Biochemist: The target is the regulatory protein RecX from Nitrosomonas: MNLYTRALGYLARREYSRQELERKLSRHECTLAEIKNILDRLEQQKLLSDERAAEQILHTRSRKYGSRRIRYELQMKGITDHLIEAAMKDFEQTEFCCARALWYKKFGGVPSTPAERGKQIRYLAGKGFPSEVISRVLCDAREIEN
The starting minibinder is: PPSWRERRKARRDLREFVRAQRELYRLLREGDPSSGGRISRALAILGEVAKRNPDLSEPYDEVLAALA

Predicted complex (target, then binder):
């Protein structure tokens, strides 16, 4: 099966960034020039798009993860800072609500001890939420329950 | 920019295309004389998908060139 057909197979399953697809194709016996040519053709054909890959990652991750983790994933896939900022623009307005929903589902209420507060912070930080978002969630929750 | 519905449809078209393309190449590699009906069906699927999804016209031309 030729390299172009293999690339179509990858793209049939999901969106890929150019760098991701390059890494997949490099597993086969091929030259760097062949890979570049295939990637350029796929972009011209609109079958490969870093913009769509970034938007799809955000769309699938935004209910479960914070902006720090999503941004890191996009960076690791070779997506440019300009595209990352464009994709993340709308998420910044909903991130607090996502963090609060996850926090409430996991813990159900404000921490009763400093140790429990630390546990809740570590959970949200592990999901990739920025410290300012985590602080807002815990501060806002205290006001609601009082 | 395409909607999420348009993206899902484009993904489904590409998946259908790739399945038919792989079946075609498998049948041609095996060379069984009785496979003519299955080969014709695979080619019909590829042509129909490429007709309704212009982004697949160049992939379809690549398949036709490989048969020549």
């Amino acid at each position: 099966m030729n390299l172009y057909t293999r690339a179509l197979g990858y793209l049939a399953r999901r969106e890929y960034s150019r760098q991701e697809l390059e890494r997949k194709l490099s597993r086969h016996e091929c030259t760097l020039a062949e890979i570049k040519n295939i990637l350029d053709r796929l972009e011209q054909q609109k079958l490969l798009s870093d913009e769509r890959a970034a938007e799809q990652i955000l769309h699938t991750r935004s209910r479960k993860y914070g902006s720090r983790r999503i941004r890191y994933e996009l960076q690791m896939k070779g997506i440019t800072d300009h595209l990352i900022e464009a994709a993340m623009k709308d998420f910044e307005q909903t991130e607090f609500c996502c963090a609060r929903a996850l926090w409430y589902k996991k813990f159900g209420g404000v921490p009763s001890t400093p140790a429990e507060r630390g546990k809740q912070i570590r959970y949200l930080a592990g999901k990739g939420f920025p410290s300012e978002v985590i602080s807002r969630v815990l501060c806002d929750a205290r006001e609601i329950e009082n | 920019p395409p909607s999420w519905r348009e993206r899902r449809k484009a993904r489904r078209d590409l998946r259908e295309f790739v399945r038919a393309q792989r079946e075609l190449y498998r049948l041609l590699r095996e060379g069984d004389p009785s496979s003519g009906g299955r080969i014709s069906r695979a080619l019909a699927i590829l042509g129909e998908v490429a007709k309704r999804n212009p982004d697949l016209s160049e992939p379809y031309d690549e398949v036709l060139a490989a048969l020549a």
Where do they meet?

Structural biologist: The binder's first helix lies along the target's N-terminal helix, around Leu8 and Ala12, and reaches target Glu55 and His59. Its third helix meets target Tyr4, Arg41 and Gln45. All structures and binding effects here are computed, not measured.

Biochemist: Take R11M+R15D+E62D. Binder Arg11 and Arg15 hydrogen-bond to the target backbone, Arg11 pairs with target Glu15, and binder Glu62 pairs with target Arg41. Does this mutant damage the interface?

Structural biologist: Yes, predicted binding suffers badly, and no reliable pose emerges. Losing both arginines and adding an acid near target Glu15 may be responsible, but the mutations can't be separated.

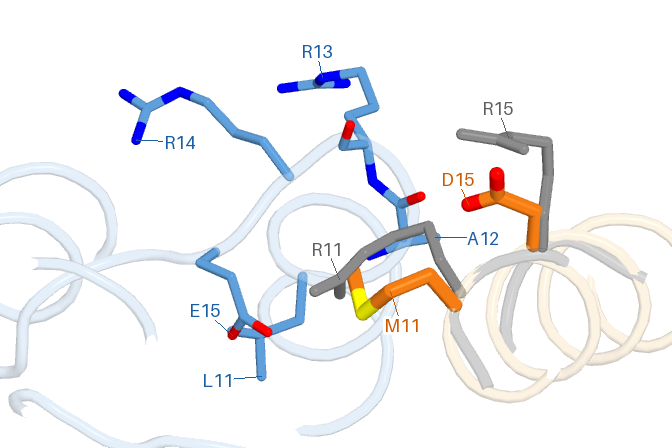
R11M and R15D, laid onto the earlier pose beside target Leu11 to Glu15, with old side chains gray, new ones orange and target residues blue. Here and below, any dashes link polar atoms that lie close in one sampled model; the text counts only contacts that most of the models share.

Biochemist: In V18L+D55I+E58F, binder Val18 starts against target Leu8, Gly9 and Ala12, Asp55 grazes target Gln45 to Leu47, and Glu58 hydrogen-bonds to Gln45. Is affinity gained or lost?

Structural biologist: A great deal is predicted to be lost, with no dependable placement. Leucine may crowd the target helix, though either other mutation could contribute.

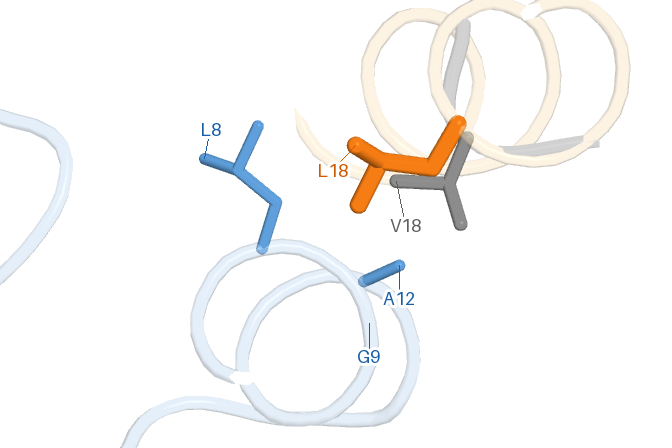
V18L, laid onto the earlier pose near target Leu8, Gly9 and Ala12.

Biochemist: Classify R15Q+R22L+E58Q. Binder Arg15 bonds to target Ala12's backbone, Arg22 touches target Met1, and Glu58 bonds to target Gln45.

Structural biologist: Predicted binding is sharply decreased, and the pose is uncertain. Each mutation removes a charge, but I can't tell which matters.

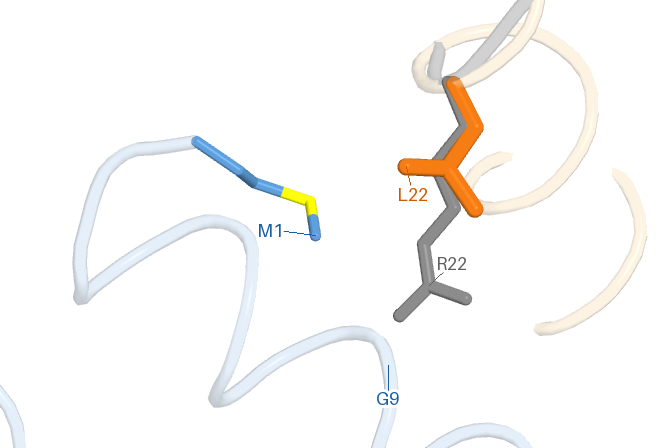
R22L, laid onto the earlier pose near target Met1 and Gly9.

Biochemist: Does V18T alone raise binding? That's the binder valine against target Leu8, Gly9 and Ala12.

Structural biologist: It doesn't; predicted binding falls steeply, without a credible pose. Threonine has nearly valine's shape, so this nonpolar patch probably penalizes burying a hydroxyl.

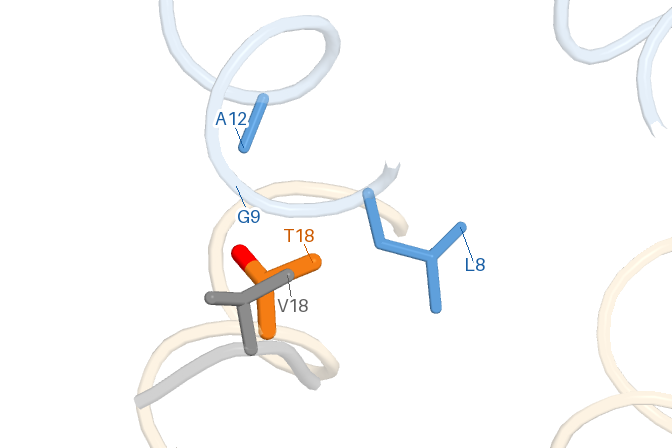
V18T with target Leu8, Gly9 and Ala12.

Biochemist: Binder Tyr25 only brushes target Thr5. Does Y25Q harm the interface?

Structural biologist: No, binding likely holds. Glutamine settles against Thr5, while binder Glu62 loses touch with target Tyr4. The ring seems dispensable in this pose, but we keep the starting design.

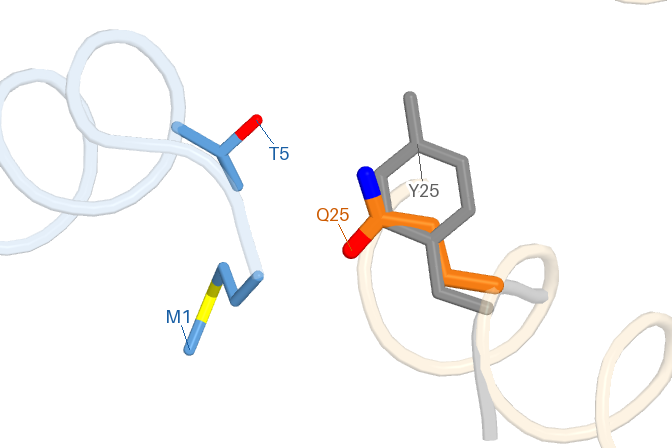
Y25Q with target Met1 and Thr5.

Biochemist: Binder Pro59, in the third helix, rests on target Tyr4. Does P59A gain or lose affinity?

Structural biologist: It gains predicted affinity and becomes the working design. Alanine touches the same tyrosine, so the contacts don't explain it. It may steady the helix while staying small and nonpolar.

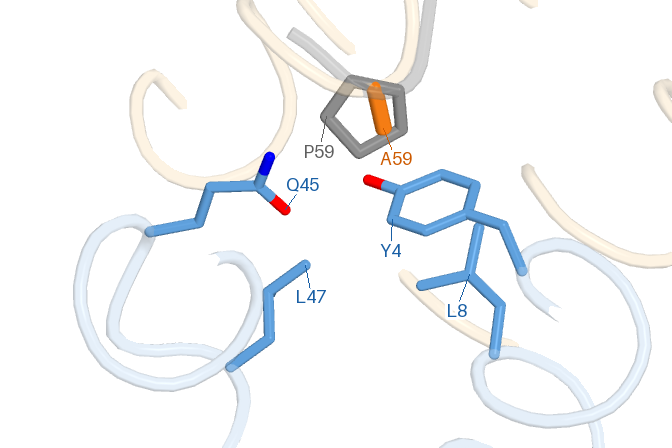
P59A with target Tyr4, Leu8, Gln45 and Leu47.

Biochemist: How would you classify A59W, replacing that alanine against target Tyr4?

Structural biologist: As a large predicted decrease, with no trustworthy pose. There is probably too little room for an indole.

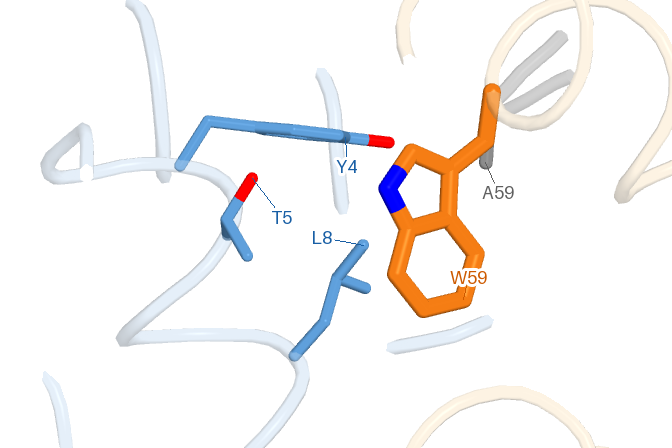
A59W with target Tyr4, Thr5 and Leu8.

Biochemist: Does L14D+L56P+E62Y raise binding? Binder Leu14 contacts target Leu11 and Ala12, Leu56 contacts target Leu47, and Glu62 meets target Tyr4 and Arg41.

Structural biologist: It doesn't; the prediction is far worse and the placement unresolved. A charge on a hydrophobic patch, a proline in a helix and a lost salt bridge are all plausible causes.

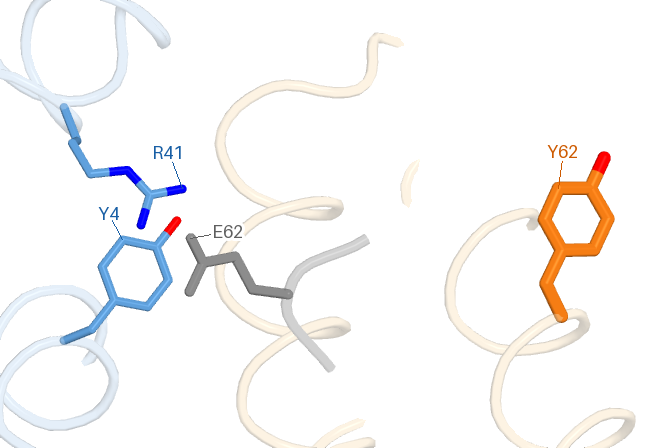
E62Y, laid onto the earlier pose near target Tyr4 and Arg41.

Biochemist: Is E48R+D55A+A65E damaging? Binder Glu48 and Ala65 have no lasting target contact, and Asp55 skims target Gln45 to Leu47.

Structural biologist: No, binding is expected to hold, and the working design stays. Ala55 leans on target Leu47, while the new charges remain off the interface, which may be why they're tolerated.

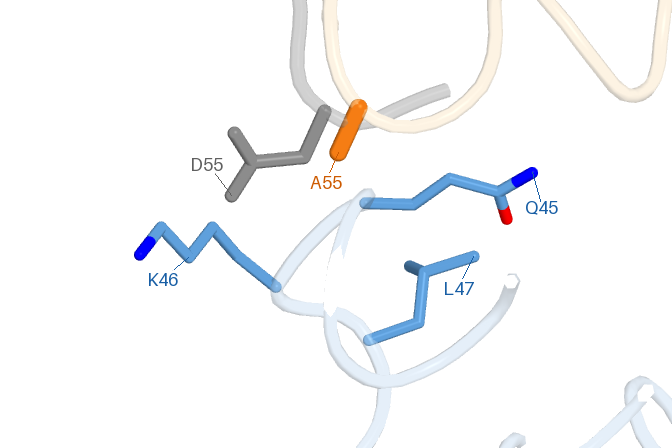
D55A with target Gln45, Lys46 and Leu47.

Biochemist: What does E62W alone do to affinity? Binder Glu62 touches target Tyr4 and forms a salt bridge with target Arg41.

Structural biologist: It loses a lot in the prediction. Tryptophan lies against target Arg41, Gln44 and Gln45, and the binder shifts. Binder Phe17 reaches target Leu47, but binder Trp4 leaves target Glu55 and Gln56. The new contacts apparently can't replace the acid's polar interactions.

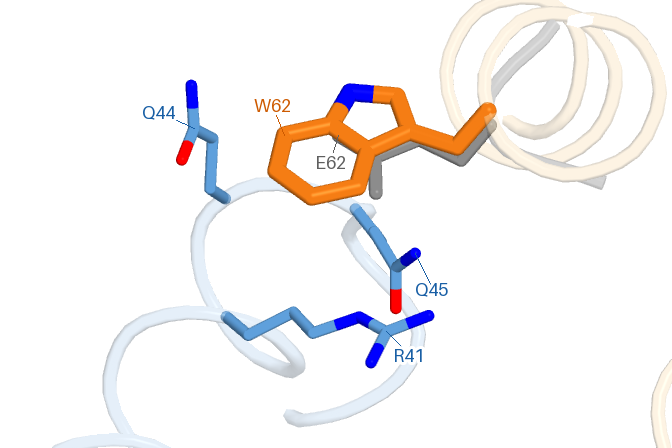
E62W with target Arg41, Gln44 and Gln45, the old binder laid onto the new pose.

Biochemist: Classify R7K+L14Y+D55Y. Binder Arg7 touches target Arg52 and pairs with target Glu55, Leu14 sits on target Leu11 and Ala12, and Asp55 lies at the rim near target Lys46.

Structural biologist: Greatly decreased, by prediction, with no convincing pose. Lysine keeps the charge, so I suspect tyrosine's bulk, though nothing isolates it.

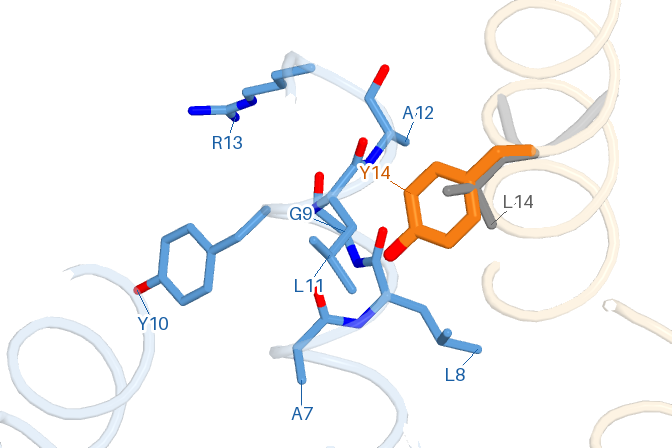
L14Y, laid onto the earlier pose beside target Ala7 to Arg13.

Biochemist: Binder Glu58 hydrogen-bonds to target Gln45. Does E58W raise binding?

Structural biologist: It doesn't; predicted binding is flat, so it isn't kept. Tryptophan rests against target Arg41 and Gln45. Either the hydrogen bond matters little or the added surface compensates.

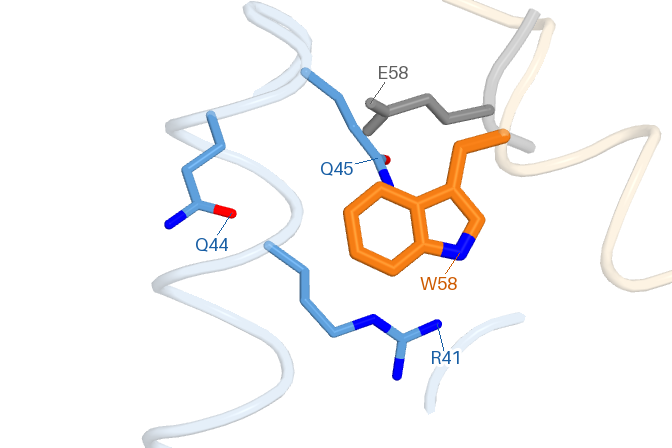
E58W with target Arg41, Gln44 and Gln45.

Biochemist: Does Q21L+V49I+D55A hurt the interface? Binder Gln21 touches target Thr5, Val49 has no regular target contact, and Asp55 lightly meets target Gln45 to Leu47.

Structural biologist: Yes, binding likely suffers. Leu21 still meets Thr5, Ile49 stays off the target, and Ala55 remains marginal. These contacts offer no clear explanation.

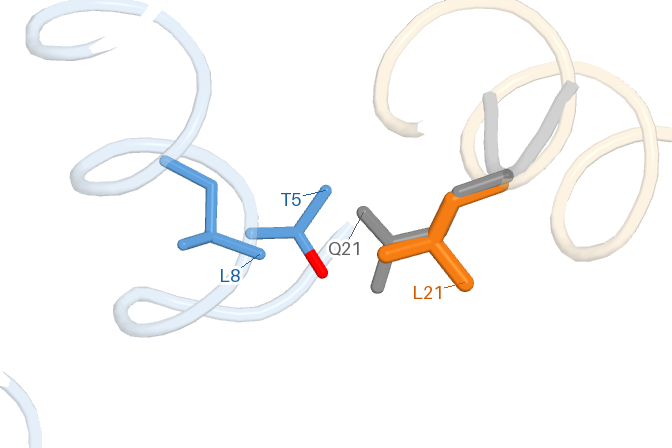
Q21L with target Thr5 and Leu8.

Biochemist: Back to binder Ala59, against target Tyr4. Is affinity gained or lost with A59S?

Structural biologist: Lost, heavily, in the prediction, and the pose becomes unreliable. Serine is small but polar and a poorer helix former. With proline tolerated and tryptophan not, I infer that the position needs to be both compact and nonpolar.

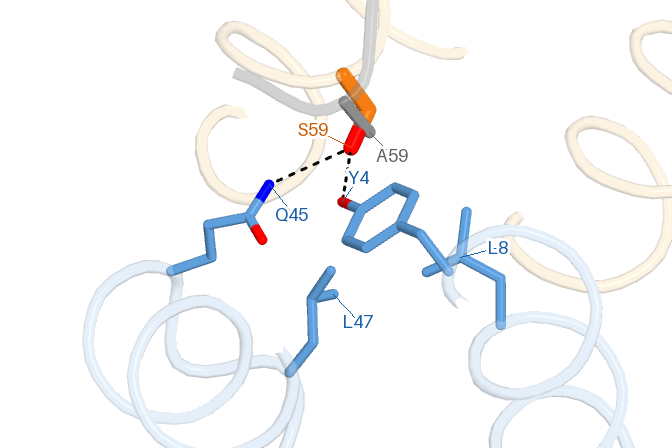
A59S with target Tyr4, Leu8, Gln45 and Leu47.

Biochemist: Where does Y25F fall? Binder Tyr25 has just that glancing contact with target Thr5.

Structural biologist: Predicted binding is strongly decreased. Phenylalanine makes no sustained target contact. Since glutamine was tolerated, a polar group may help here, but so faint a contact doesn't explain so large a loss.

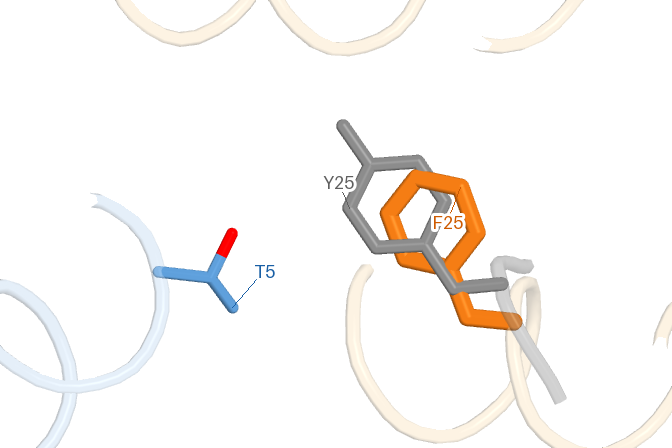
Y25F with target Thr5.

Biochemist: Does Q21L+R22F+E58D raise binding? Binder Gln21 touches target Thr5, Arg22 touches target Met1, and Glu58 bonds to target Gln45.

Structural biologist: It does in the prediction, and this becomes the working design. The pose shifts: Phe22 covers target Met1, Thr5, Leu8 and Gly9, Leu21 meets Leu8, and Asp58 lets go. Binder Leu14, Phe17 and Val18 gain target Arg52, Leu47 and Leu11 respectively, while binder Trp4 leaves target Glu55 and Gln56. A broader hydrophobic face probably helps, but the mutations share the credit.

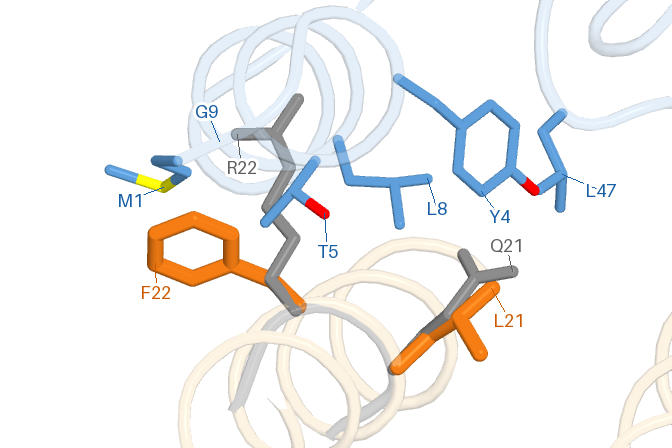
R22F and Q21L with target Met1, Tyr4, Thr5, Leu8, Gly9 and Leu47, the old binder laid onto the new pose.

Biochemist: Does F22L damage the interface, given that binder Phe22 spans target Met1, Thr5, Leu8 and Gly9?

Structural biologist: Yes, binding is expected to weaken. Leucine keeps Thr5 and Leu8 but misses Met1 and Gly9. Binder Leu14 also loses target Arg52, although binder Trp4 gains a hydrogen bond to target His59. A broad ring probably covers the space over glycine better.

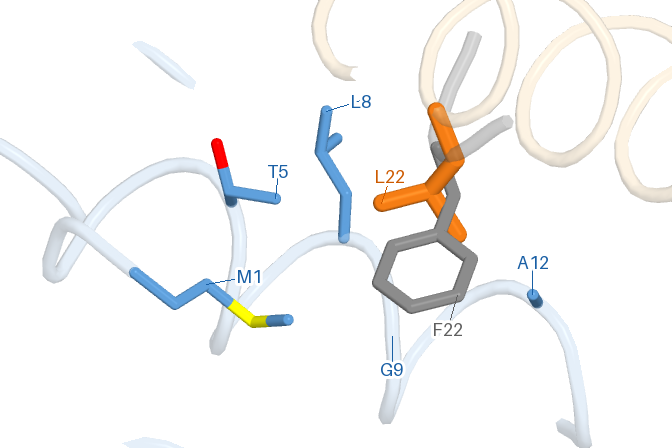
F22L with target Met1, Thr5, Leu8, Gly9 and Ala12.

Biochemist: Does W4T+Y25K+R26T gain or lose affinity? Binder Trp4 contacts target His59, Tyr25 now lies on target Tyr4 and Leu8, and Arg26 grazes target Thr5.

Structural biologist: It loses predicted affinity. Thr4 falls out of contact, and Thr26 only skims target Met1 and Thr5. Lys25 touches target Tyr4 and Thr5 but sits near the positive target Arg41. Lost aromatic packing and repulsion may both count, even though binder Glu62 regains its salt bridge to Arg41.

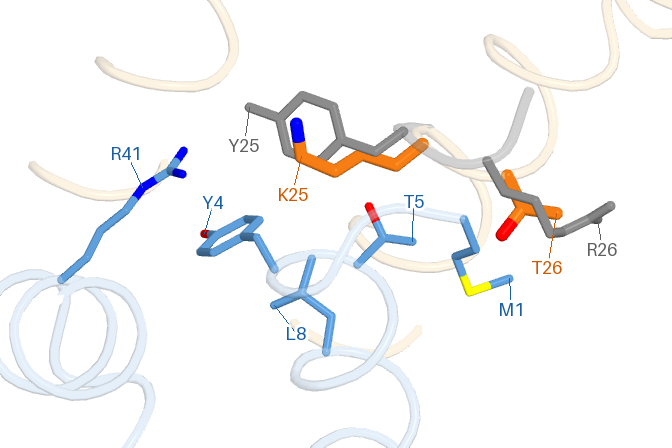
Y25K and R26T with target Met1, Tyr4, Thr5, Leu8 and Arg41.

Biochemist: Classify E62L. In the working design, binder Glu62 hydrogen-bonds to target Gln45.

Structural biologist: Predicted binding is decreased. Leucine can't make that bond and hardly reaches Gln45. As with tryptophan, a hydrophobic side chain seems ill suited to this polar patch.

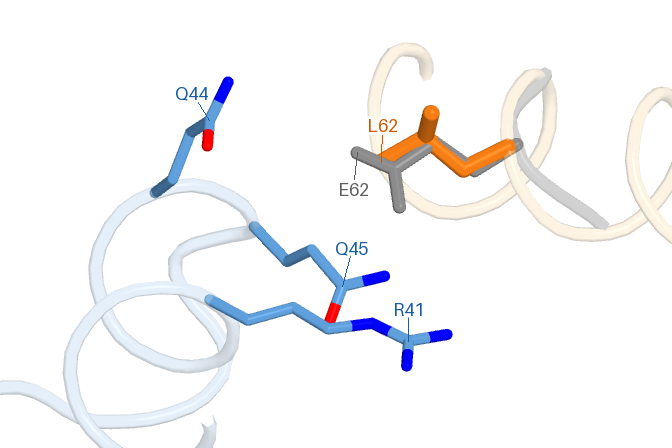
E62L with target Arg41, Gln44 and Gln45.

Biochemist: Which design comes out best overall?

Structural biologist: The one carrying Q21L+R22F+E58D+P59A: PPSWRERRKARRDLREFVRALFELYRLLREGDPSSGGRISRALAILGEVAKRNPDLSDAYDEVLAALA
Its predicted binding is far better than the start's, and its modelled interface is confident.

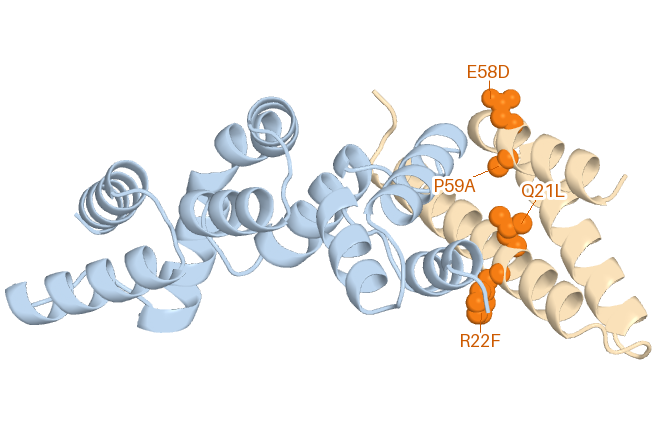
The whole final complex, target pale blue and binder pale orange, with side chains that differ from the start as orange spheres.

Biochemist: So what does this target want from a binder?

Structural biologist: The predictions favor a hydrophobic stripe on the binder's first helix. Val18 sits on target Leu8, Leu11 and Ala12, and should stay nonpolar. At binder position 22, an aromatic ring over target Gly9 does better than leucine. Binder Leu14, Phe17, Leu21 and Tyr25 extend that face across target Leu47, Leu8 and Tyr4.

Polar contacts flank it. In the final model, binder Arg7 and Arg11 pair with target Glu55, and binder Arg15 with target Glu15, though none was mutated alone. On the binder's third helix, the predictions favor a small, nonpolar alanine at 59 and a glutamate at 62, both now beside target Gln45. Positions 48, 55, 58 and 65 look more forgiving.

They disfavor a hydroxyl at binder position 18 or 59, bulk at 59, hydrophobic replacements at 62 and, at least in the earlier pose, phenylalanine at 25.